The target is the universal stress protein UspA from Halobacteria.

Target sequence: MYDRILYPTDGSEGAEAALEHAIDHALQYDASLHVLYVVEETLPAMEAGAPDVLDALEERGQQVIEEARDRAVDAGVDSVQASVAAGSPYRQILTYAEDSETDLIVMGTHGRRGIDRYLLGSVAEKVVRTADCPVLTVRAQKAE

Starting binder: EEELKFLYYFELPGGNELYVFELPSDEGNYMLIIIFFPSPNEYEIIEVSSKTKEQAEKLVEFFQKKYFKKKLEELR

Folding the sequences together gives this model.
């Protein structure tokens, strides 16, 4: 039984399949869905001293989570919470999961060349290795 | 060592297919790979990682109950 599902996203096309699975699980378990977008801070952007850049990145993050929230609400999920955080993606995902007592993480991933067996991206790999709750990683693939 | 261990196959409504494999883990997690085919030329890879086998099996059961229910009734 799951009560709280975390869906971290970076707004990429790879995250779309993960959102559908997160919604499906939330509906089945009557769970709350928590949407998290992490603004990854990079040293060059911070060194540029451009507060408008950080604001724009956060505004894009707000747009991404609002679209995911709308999709979940339209599908019938009764409780949807959406947040934007800044920092290291895997650390922010794990911190959020601990703070909200997340029962299940559903996230997308990107395959890396040379990691054909599991097709995990670096963020998903770190989350899988470290999370205290179950993690579903989803990757959609089209055949060539 | 390559150790995808085939566990189960589901044929879903609409002709979709789902394969479940067990994957060994060195970190004490229990891991499954689910390969879902929504069409002949498309697939999704879903990895389940959990601290216990029971948690992983419950997540597979979700897919079984949601998608496989109709097929089991047809087999009877």
């Amino acid at each position: 039984m799951y009560d709280r599902i975390l869906y971290p996203t970076d707004g990429s096309e790879g995250a779309e399949a993960a959102l559908e699975h997160a919604i499906d699980h939330a509906l089945q378990y009557d769970a709350s869905l928590h949407v998290l977008y992490v603004v990854e801070e990079t040293l060059p952007a911070m060194e540029a001293g451009a507060p408008d850049v950080l604001d724009a990145l956060e505004e894009r993050g707000q747009q991404v989570i609002e679209e995911a929230r709308d999709r979940a609400v339209d599908a019938g999920v009764d409780s949807v919470q959406a947040s934007v955080a800044a920092g290291s993606p895997y650390r922010q995902i794990l911190t959020y999961a601990e703070d909200s007592e997340t029962d299940l993480i559903v996230m997308g991933t990107h395959g890396r060349r040379g990691i054909d067996r599991y097709l995990l991206g670096s963020v998903a790999e770190k989350v899988v290795r470290t999370a205290d709750c179950p993690v579903l990683t989803v990757r959609a693939q089209k055949a060539e | 060592e390559e150790e995808l261990k085939f566990l189960y196959y589901f044929e879903l409504p609409g002709g979709n297919e789902l394969y479940v494999f067990e994957l060994p883990s060195d970190e004490g997690n229990y891991m499954l790979i689910i390969i879902f085919f929504p069409s002949p030329n498309e697939y999704e890879i879903i990895e389940v990682s959990s601290k216990t086998k029971e948690q992983a099996e419950k997540l597979v059961e979700f897919f079984q109950k949601k998608y496989f229910k109709k097929k089991l009734e047809e087999l009877r």

The structures and binding effects described here are inferred by computation, not observed.

The first mutant changes the binder's asparagine 29 to arginine, isoleucine 45 to valine and lysine 66 to tyrosine. Asn29 hydrogen-bonds to the backbone of target Val128, Ile45 pairs backbones with target Arg139, and Lys66 forms a salt bridge with target Asp24. The complex is predicted to hold much as before, so the starting design remains the baseline. Arg29 also reaches the backbone of target Ala131, Val45 keeps the pairing, and Tyr66 lies against target His21 and Asp24, without clear net gain.

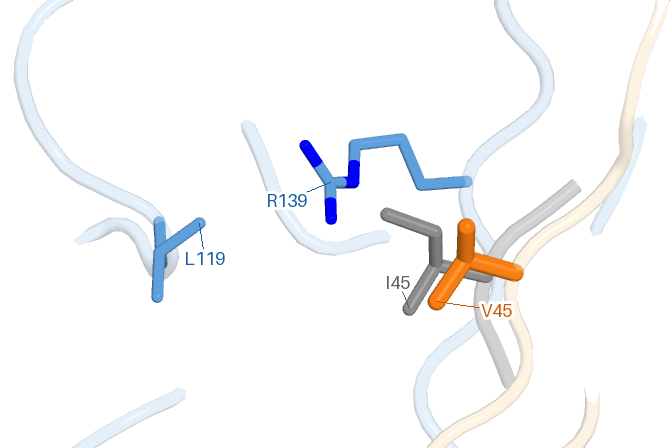
Isoleucine 45 to valine near target Leu119 and Arg139, with the old side chain gray, the new one orange and target residues blue. In every panel, a dashed line is a polar contact in that particular model; the discussion ignores those that don't recur across predictions.

Next come glutamate 3 to asparagine, leucine 23 to valine, isoleucine 45 to valine and glutamine 55 to lysine. Besides Ile45, only Gln55 steadily touches the target, at Pro134. These mutations leave predicted binding about the same and are dropped. Val45 and Lys55 simply reproduce the old contacts.

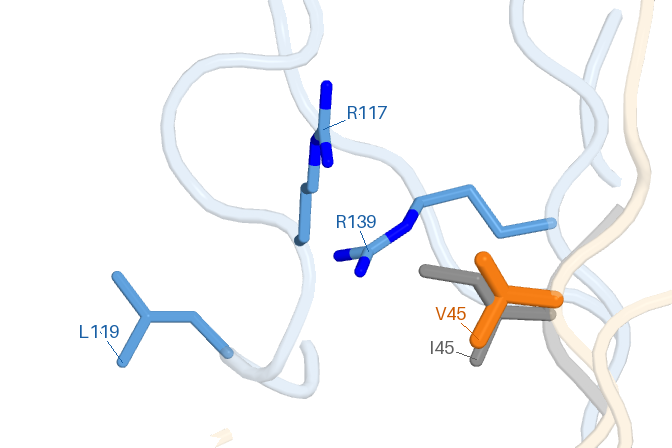
Isoleucine 45 to valine near target Arg117, Leu119 and Arg139.

Asparagine 29 to arginine and lysine 66 to tyrosine return, now with valine 48 to isoleucine, a strand position resting on target Leu136. With these, the modelled complex seems more tightly bound and becomes the baseline. Arg29 hydrogen-bonds to the backbone of target Val128, Ala131 and Cys133, Tyr66 bonds to target Asp24, and Ile48 stays on Leu136. The first mutant shared the arginine and tyrosine, so the larger side chain at 48 may matter, though position 45 also differs.

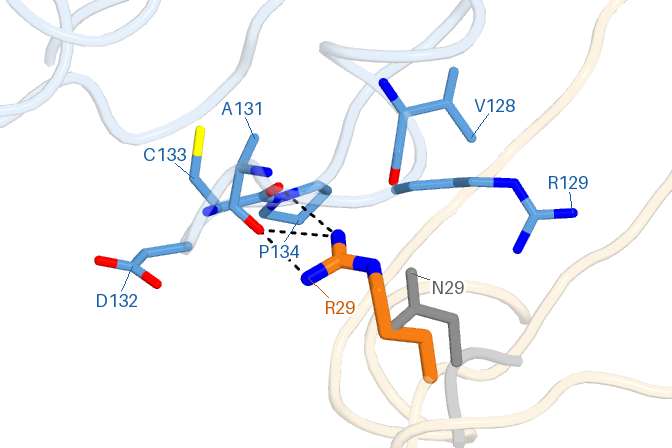
Asparagine 29 to arginine beside target Val128, Arg129, Ala131 and Cys133.

Consider aspartate 26 to glycine, glutamate 44 to isoleucine and glutamine 55 to phenylalanine. Asp26 forms a salt bridge with target Arg129, Glu44 bonds to target His21 and touches Ala140, and Gln55 meets target Pro134. Predicted binding is far worse, and the baseline stands. No reliable complex emerges to inspect, but removing both carboxylates, each with a polar partner, could be costly.

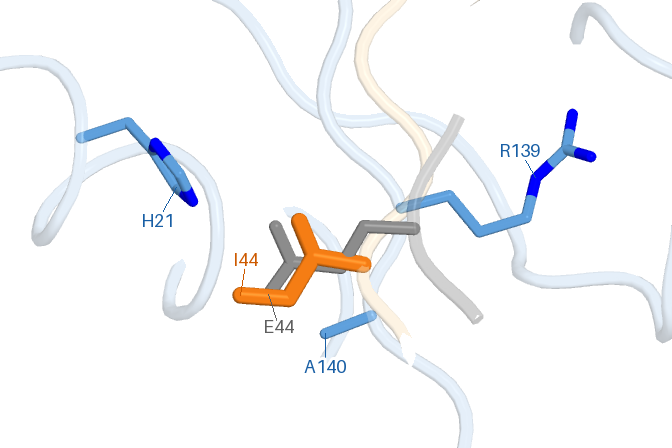
Glutamate 44 to isoleucine near target His21, Arg139 and Ala140.

Another mutant combines arginine 29 to aspartate with isoleucine 45 to valine, altering the contacts with the target backbone around Ala131 and with target Arg139. It shows far poorer predicted binding and is discarded. The binder cannot be placed with confidence. Since Val45 appeared in tolerated mutants, I suspect the aspartate, which is short and cannot donate hydrogen bonds to carbonyls.

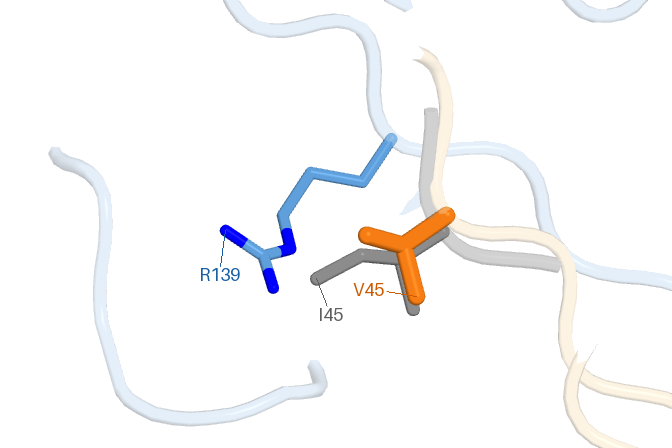
Isoleucine 45 to valine beside target Arg139.

Now take glutamate 27 to aspartate, isoleucine 45 to valine and phenylalanine 63 to threonine. Glu27 grazes target Arg129, Ile45 lies along target Arg139, and Phe63, on the binder's helix, covers target His21, His25 and Leu136. The computed effect is favorable, and all three are kept. Asp27 has no steady partner, Val45 preserves the pairing, and Thr63 only brushes the target. The binder's Lys69 gains a salt bridge to target Asp24, so perhaps less bulk lets the helix settle differently.

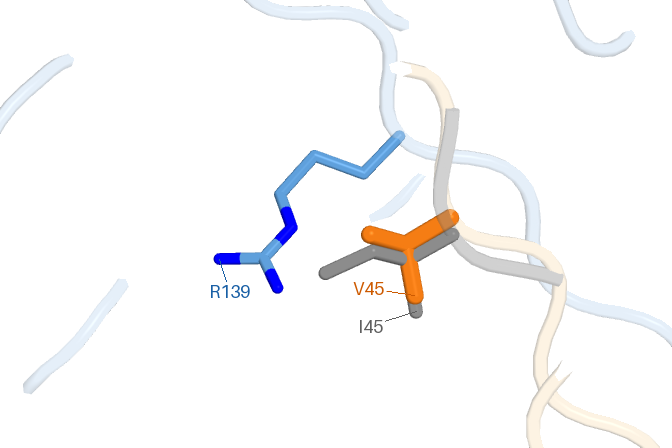
Isoleucine 45 to valine alongside target Arg139.

The next mutations are asparagine 41 to phenylalanine, glutamate 42 to methionine and threonine 63 to asparagine. Asn41 pairs backbones with target Ala143, Glu42 touches target Lys142, and Thr63 skims the target's histidines. Owing to these changes the modelled complex weakens, and the baseline stays. The backbone pairing survives and Met42 adds target Gln141, but the binder's helix loses polar bonds to target Glu20, Asp24 and Gln28, which may outweigh that.

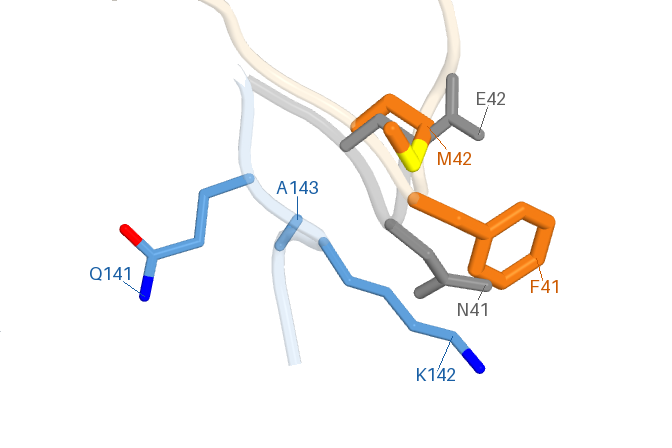
Asparagine 41 to phenylalanine and glutamate 42 to methionine near target Gln141, Lys142 and Ala143.

Then come isoleucine 46 to valine, lysine 51 to isoleucine, phenylalanine 62 to leucine and lysine 69 to isoleucine. On the target, Ile46 touches His21 and Leu136, Phe62 covers His25, Gln28 and Tyr29, and the lysines pair with Asp132 and Asp24, respectively. The set greatly weakens predicted binding and is dropped. No dependable pose results. Losing both salt bridges is a plausible cause, though nothing isolates it.

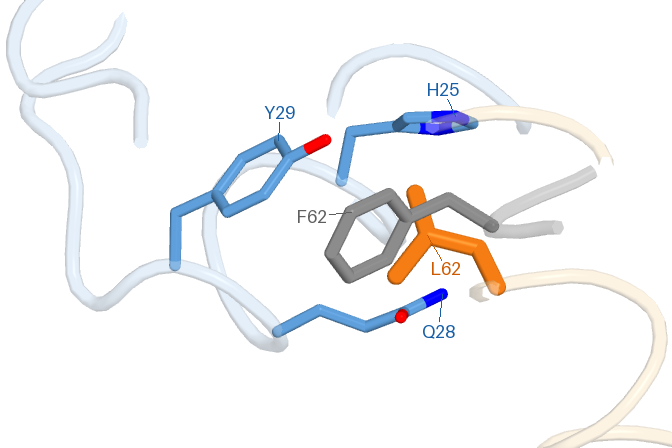
Phenylalanine 62 to leucine, overlaid on the earlier pose, near target His25, Gln28 and Tyr29.

Leucine 32 to phenylalanine comes alone, at a strand position with no steady target contact. With it, the modelled complex seems more tightly bound, and it joins the baseline. Phe32 also stays off the target, while the binder's Arg29 gains a bond to the backbone of target Arg129. The benefit is presumably indirect, perhaps through the binder's own packing.

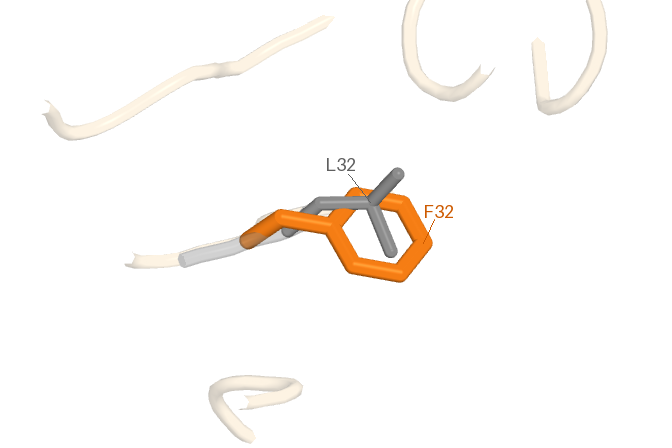
Leucine 32 to phenylalanine, with no target residue close enough to draw.

Consider leucine 59 to alanine, where the binder's helix meets target Tyr2, Leu104 and Pro134. It worsens predicted binding and is not kept. Ala59 only grazes target Tyr2 and His25. A methyl group is probably too small to fill this hydrophobic patch.

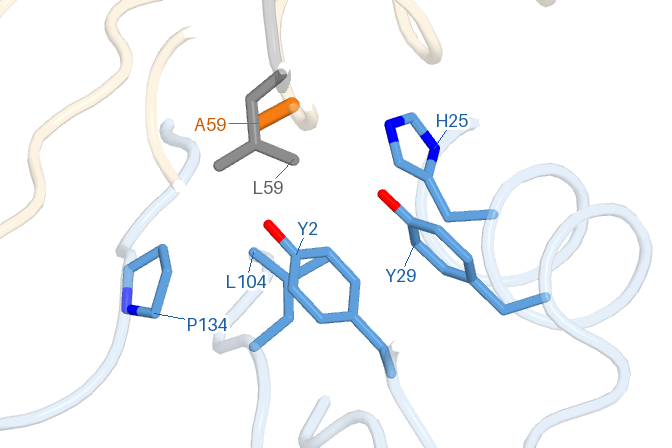
Leucine 59 to alanine among target Tyr2, His25, Tyr29, Leu104 and Pro134.

Arginine 29 to glutamine comes with lysine 58 to tryptophan and lysine 69 to leucine. The old residues contact the target's backbone around Arg129, its Met1 and its Asp24, respectively. The mutant shows essentially unchanged predicted binding, leaving the baseline in place. Gln29 bonds only to target Val128 and Leu69 loses the salt bridge, but Trp58 stacks against and hydrogen-bonds to target Tyr29, possibly compensating.

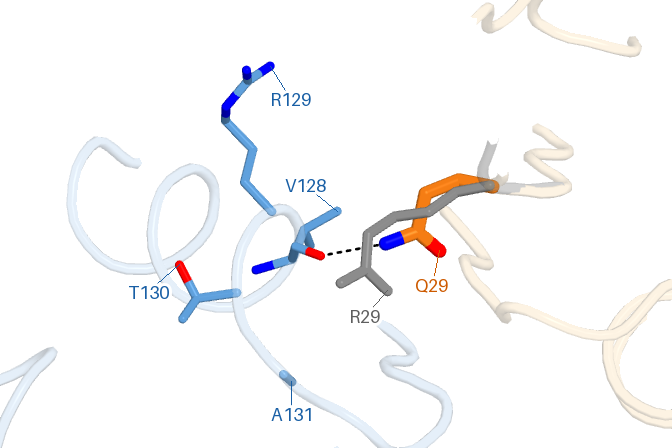
Arginine 29 to glutamine beside target Val128, Arg129, Thr130 and Ala131.

Next are methionine 31 to leucine and glutamine 55 to methionine. Met31 brushes target Val128, and Gln55 rests on target Pro134. The computed effect is neutral, and neither is kept. Leu31 has no steady contact and Met55 shifts to target Tyr2, apparently an even trade.

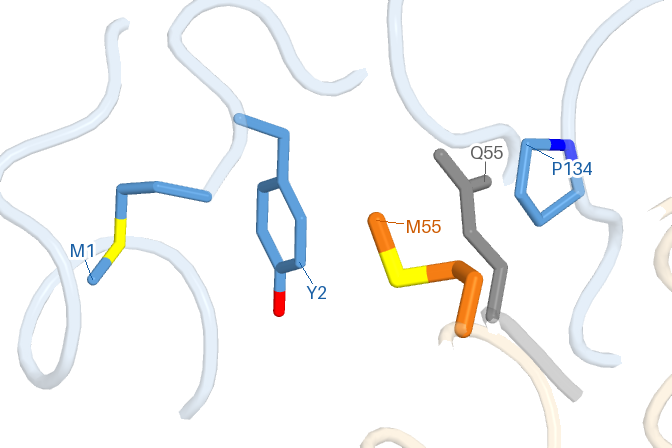
Glutamine 55 to methionine near target Met1, Tyr2 and Pro134.

Take tyrosine 43 to arginine, glutamate 44 to lysine and lysine 69 to tyrosine. Tyr43 lies against target Ile115, Gln141 and Ala143 and bonds to Arg139; Glu44 touches target Ala140, and Lys69 pairs with target Asp24. Owing to these mutations the predicted complex weakens, so the baseline holds. Arg43 retains only Gln141, Lys44 stays on Ala140, and Tyr69 finds no partner. Added positive charge near target Arg139 may compound the lost contacts.

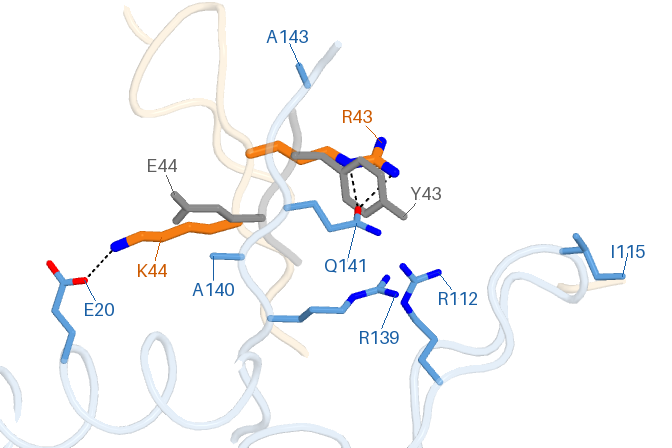
Tyrosine 43 to arginine and glutamate 44 to lysine near target Ile115, Arg139, Ala140 and Gln141.

Glutamine 55 to lysine and leucine 59 to isoleucine both alter residues on target Pro134, with Leu59 also touching Tyr2 and Leu104. The pair strengthens predicted binding and becomes the baseline. Lys55 adds a backbone hydrogen bond with target Tyr2, and Ile59 extends to target Leu136. Lys55 appeared earlier in a neutral mutant, hinting that isoleucine's shape helps, although the background has since changed.

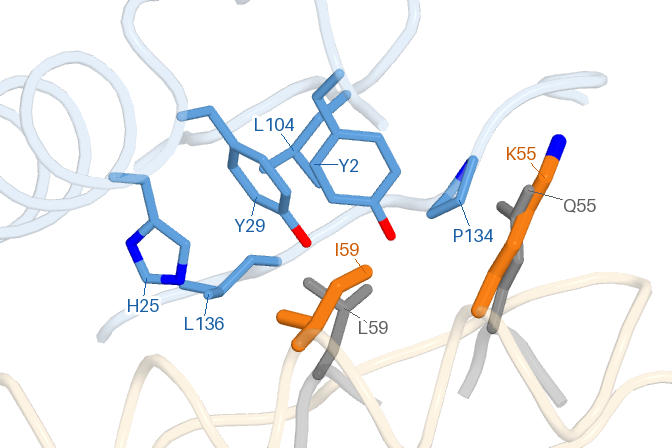
Leucine 59 to isoleucine and glutamine 55 to lysine near target Tyr2, Leu104, Pro134 and Leu136.

Now come arginine 29 to valine, serine 50 to glutamine and phenylalanine 62 to leucine. Arg29 bonds to the backbone of target Arg129 and Ala131, Ser50 touches target Pro134, and Phe62 covers target His25, Gln28 and Tyr29. With these, the modelled complex seems far more loosely bound, and they are dropped. Its geometry is too uncertain to read. Valine's side chain cannot hydrogen-bond, but Leu62, now in both this and an earlier collapse, is also suspect.

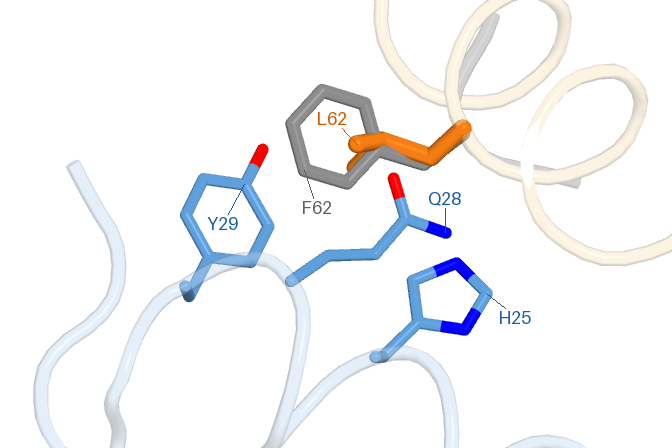
Phenylalanine 62 to leucine, laid onto the earlier pose, beside target His25, Gln28 and Tyr29.

Consider methionine 31 to lysine, asparagine 41 to aspartate, phenylalanine 62 to valine and lysine 69 to arginine. On the target, these positions meet Val128 lightly, the Ala143 backbone, the patch around Gln28, and Asp24, respectively. Predicted binding improves, and all are carried forward. Lys31 and Asp41 keep the old contacts, and Val62 still meets target His25, Gln28 and Tyr29, so a ring seems unnecessary. Arg69 holds the salt bridge and also lies against target Gln28, perhaps using space the ring vacated.

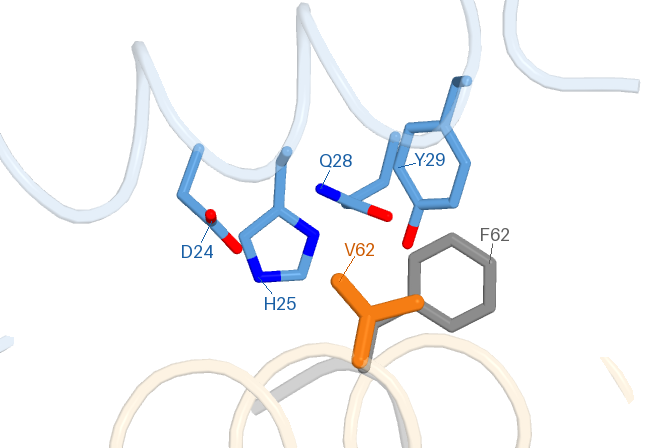
Phenylalanine 62 to valine near target Asp24, His25, Gln28 and Tyr29.

Another mutant has glutamate 2 to proline, isoleucine 46 to valine, serine 49 to valine and lysine 58 to aspartate. Glu2 has no steady partner. Ile46 touches target His21, Leu136 and Val138, Ser49 pairs backbones with target Val135, and Lys58 meets target Tyr2 and Tyr29. It shows better predicted binding and becomes the baseline. Val49 adds packing against target Val128, Val46 releases His21, which bonds to the binder's Glu44, and Asp58 keeps only Tyr2. Valine suits strands and this hydrophobic surface, though credit cannot be apportioned.

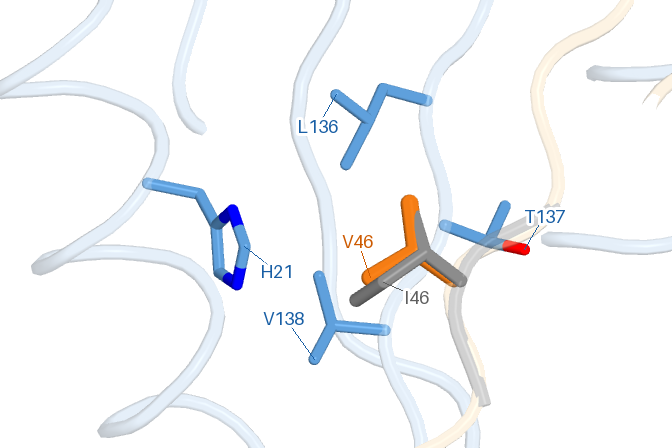
Isoleucine 46 to valine near target His21, Leu136, Thr137 and Val138.

Then take arginine 29 to serine, serine 50 to leucine and aspartate 58 to glutamine, at residues contacting the target's backbone around Ala131, its Pro134 and its Tyr2. The computed effect is unfavorable, and the baseline stays. Leu50 remains on Pro134 and Gln58 adds target Tyr29, but Ser29 seems too short to reach its partners, and the binder's Lys51 loses its salt bridge to target Asp132.

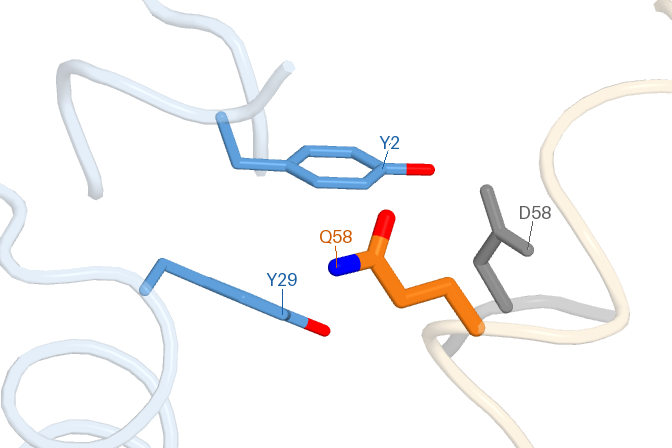
Aspartate 58 to glutamine near target Tyr2 and Tyr29.

Glutamate 42 to aspartate comes with lysine 55 to arginine and isoleucine 59 to methionine. Glu42 skims target Gln141 through Ala143, while Lys55 and Ile59 share target Tyr2 and Pro134, with Ile59 also on His25. Owing to these changes the modelled complex weakens, and they are dropped. Asp42 bonds to the Ala143 backbone, but Arg55 loses Tyr2, and Met59 trades His25 and Pro134 for target Leu104. Flexible methionine may fit this patch less snugly.

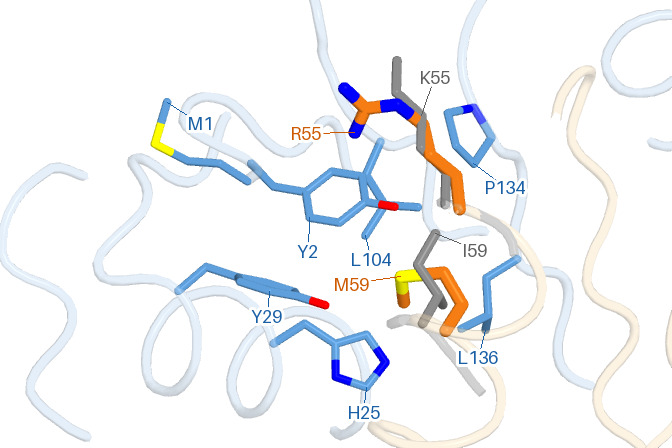
Isoleucine 59 to methionine and lysine 55 to arginine near target Tyr2, His25, Leu104 and Pro134.

The best design is therefore the baseline that introduced Pro2, Val46, Val49 and Asp58. It is predicted to bind far better than the start, with a confidently modelled interface.

Final binder: EPELKFLYYFELPGGNELYVFELPSDDGRYKFIIIFFPSPDEYEVVEIVSKTKEKAEDIVEVTQKYYFRKKLEELR

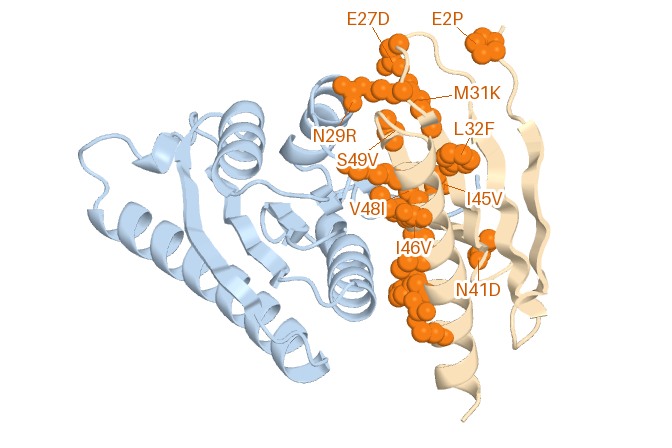
The final complex, with the target pale blue, the binder pale orange and side chains that differ from the start as orange spheres.

The predictions favor a binder whose residues 41 to 49 pair backbones with the target from Ala143 to Val135. Along that strand they favor branched hydrophobic side chains at 46, 48 and 49, facing target Val138, Leu136 and Val128, with Tyr43 and Glu44 retained for target Gln141 and His21. On the binder's helix they favor isoleucine at 59 against target Tyr2 and Pro134, compact valine and threonine at 62 and 63 beside target His25, and tyrosine at 66 near target Asp24. Positive residues at 51 and 69 suit target Asp132 and Asp24, and position 29 seems to want a hydrogen-bond donor long enough to reach the target backbone, as arginine does.

They disfavor alanine at 59. With less certainty, since these came in combinations, they also disfavor aspartate, valine or serine at 29, leucine at 62, positive charge at 43 and 44, and removing both lysine salt bridges together.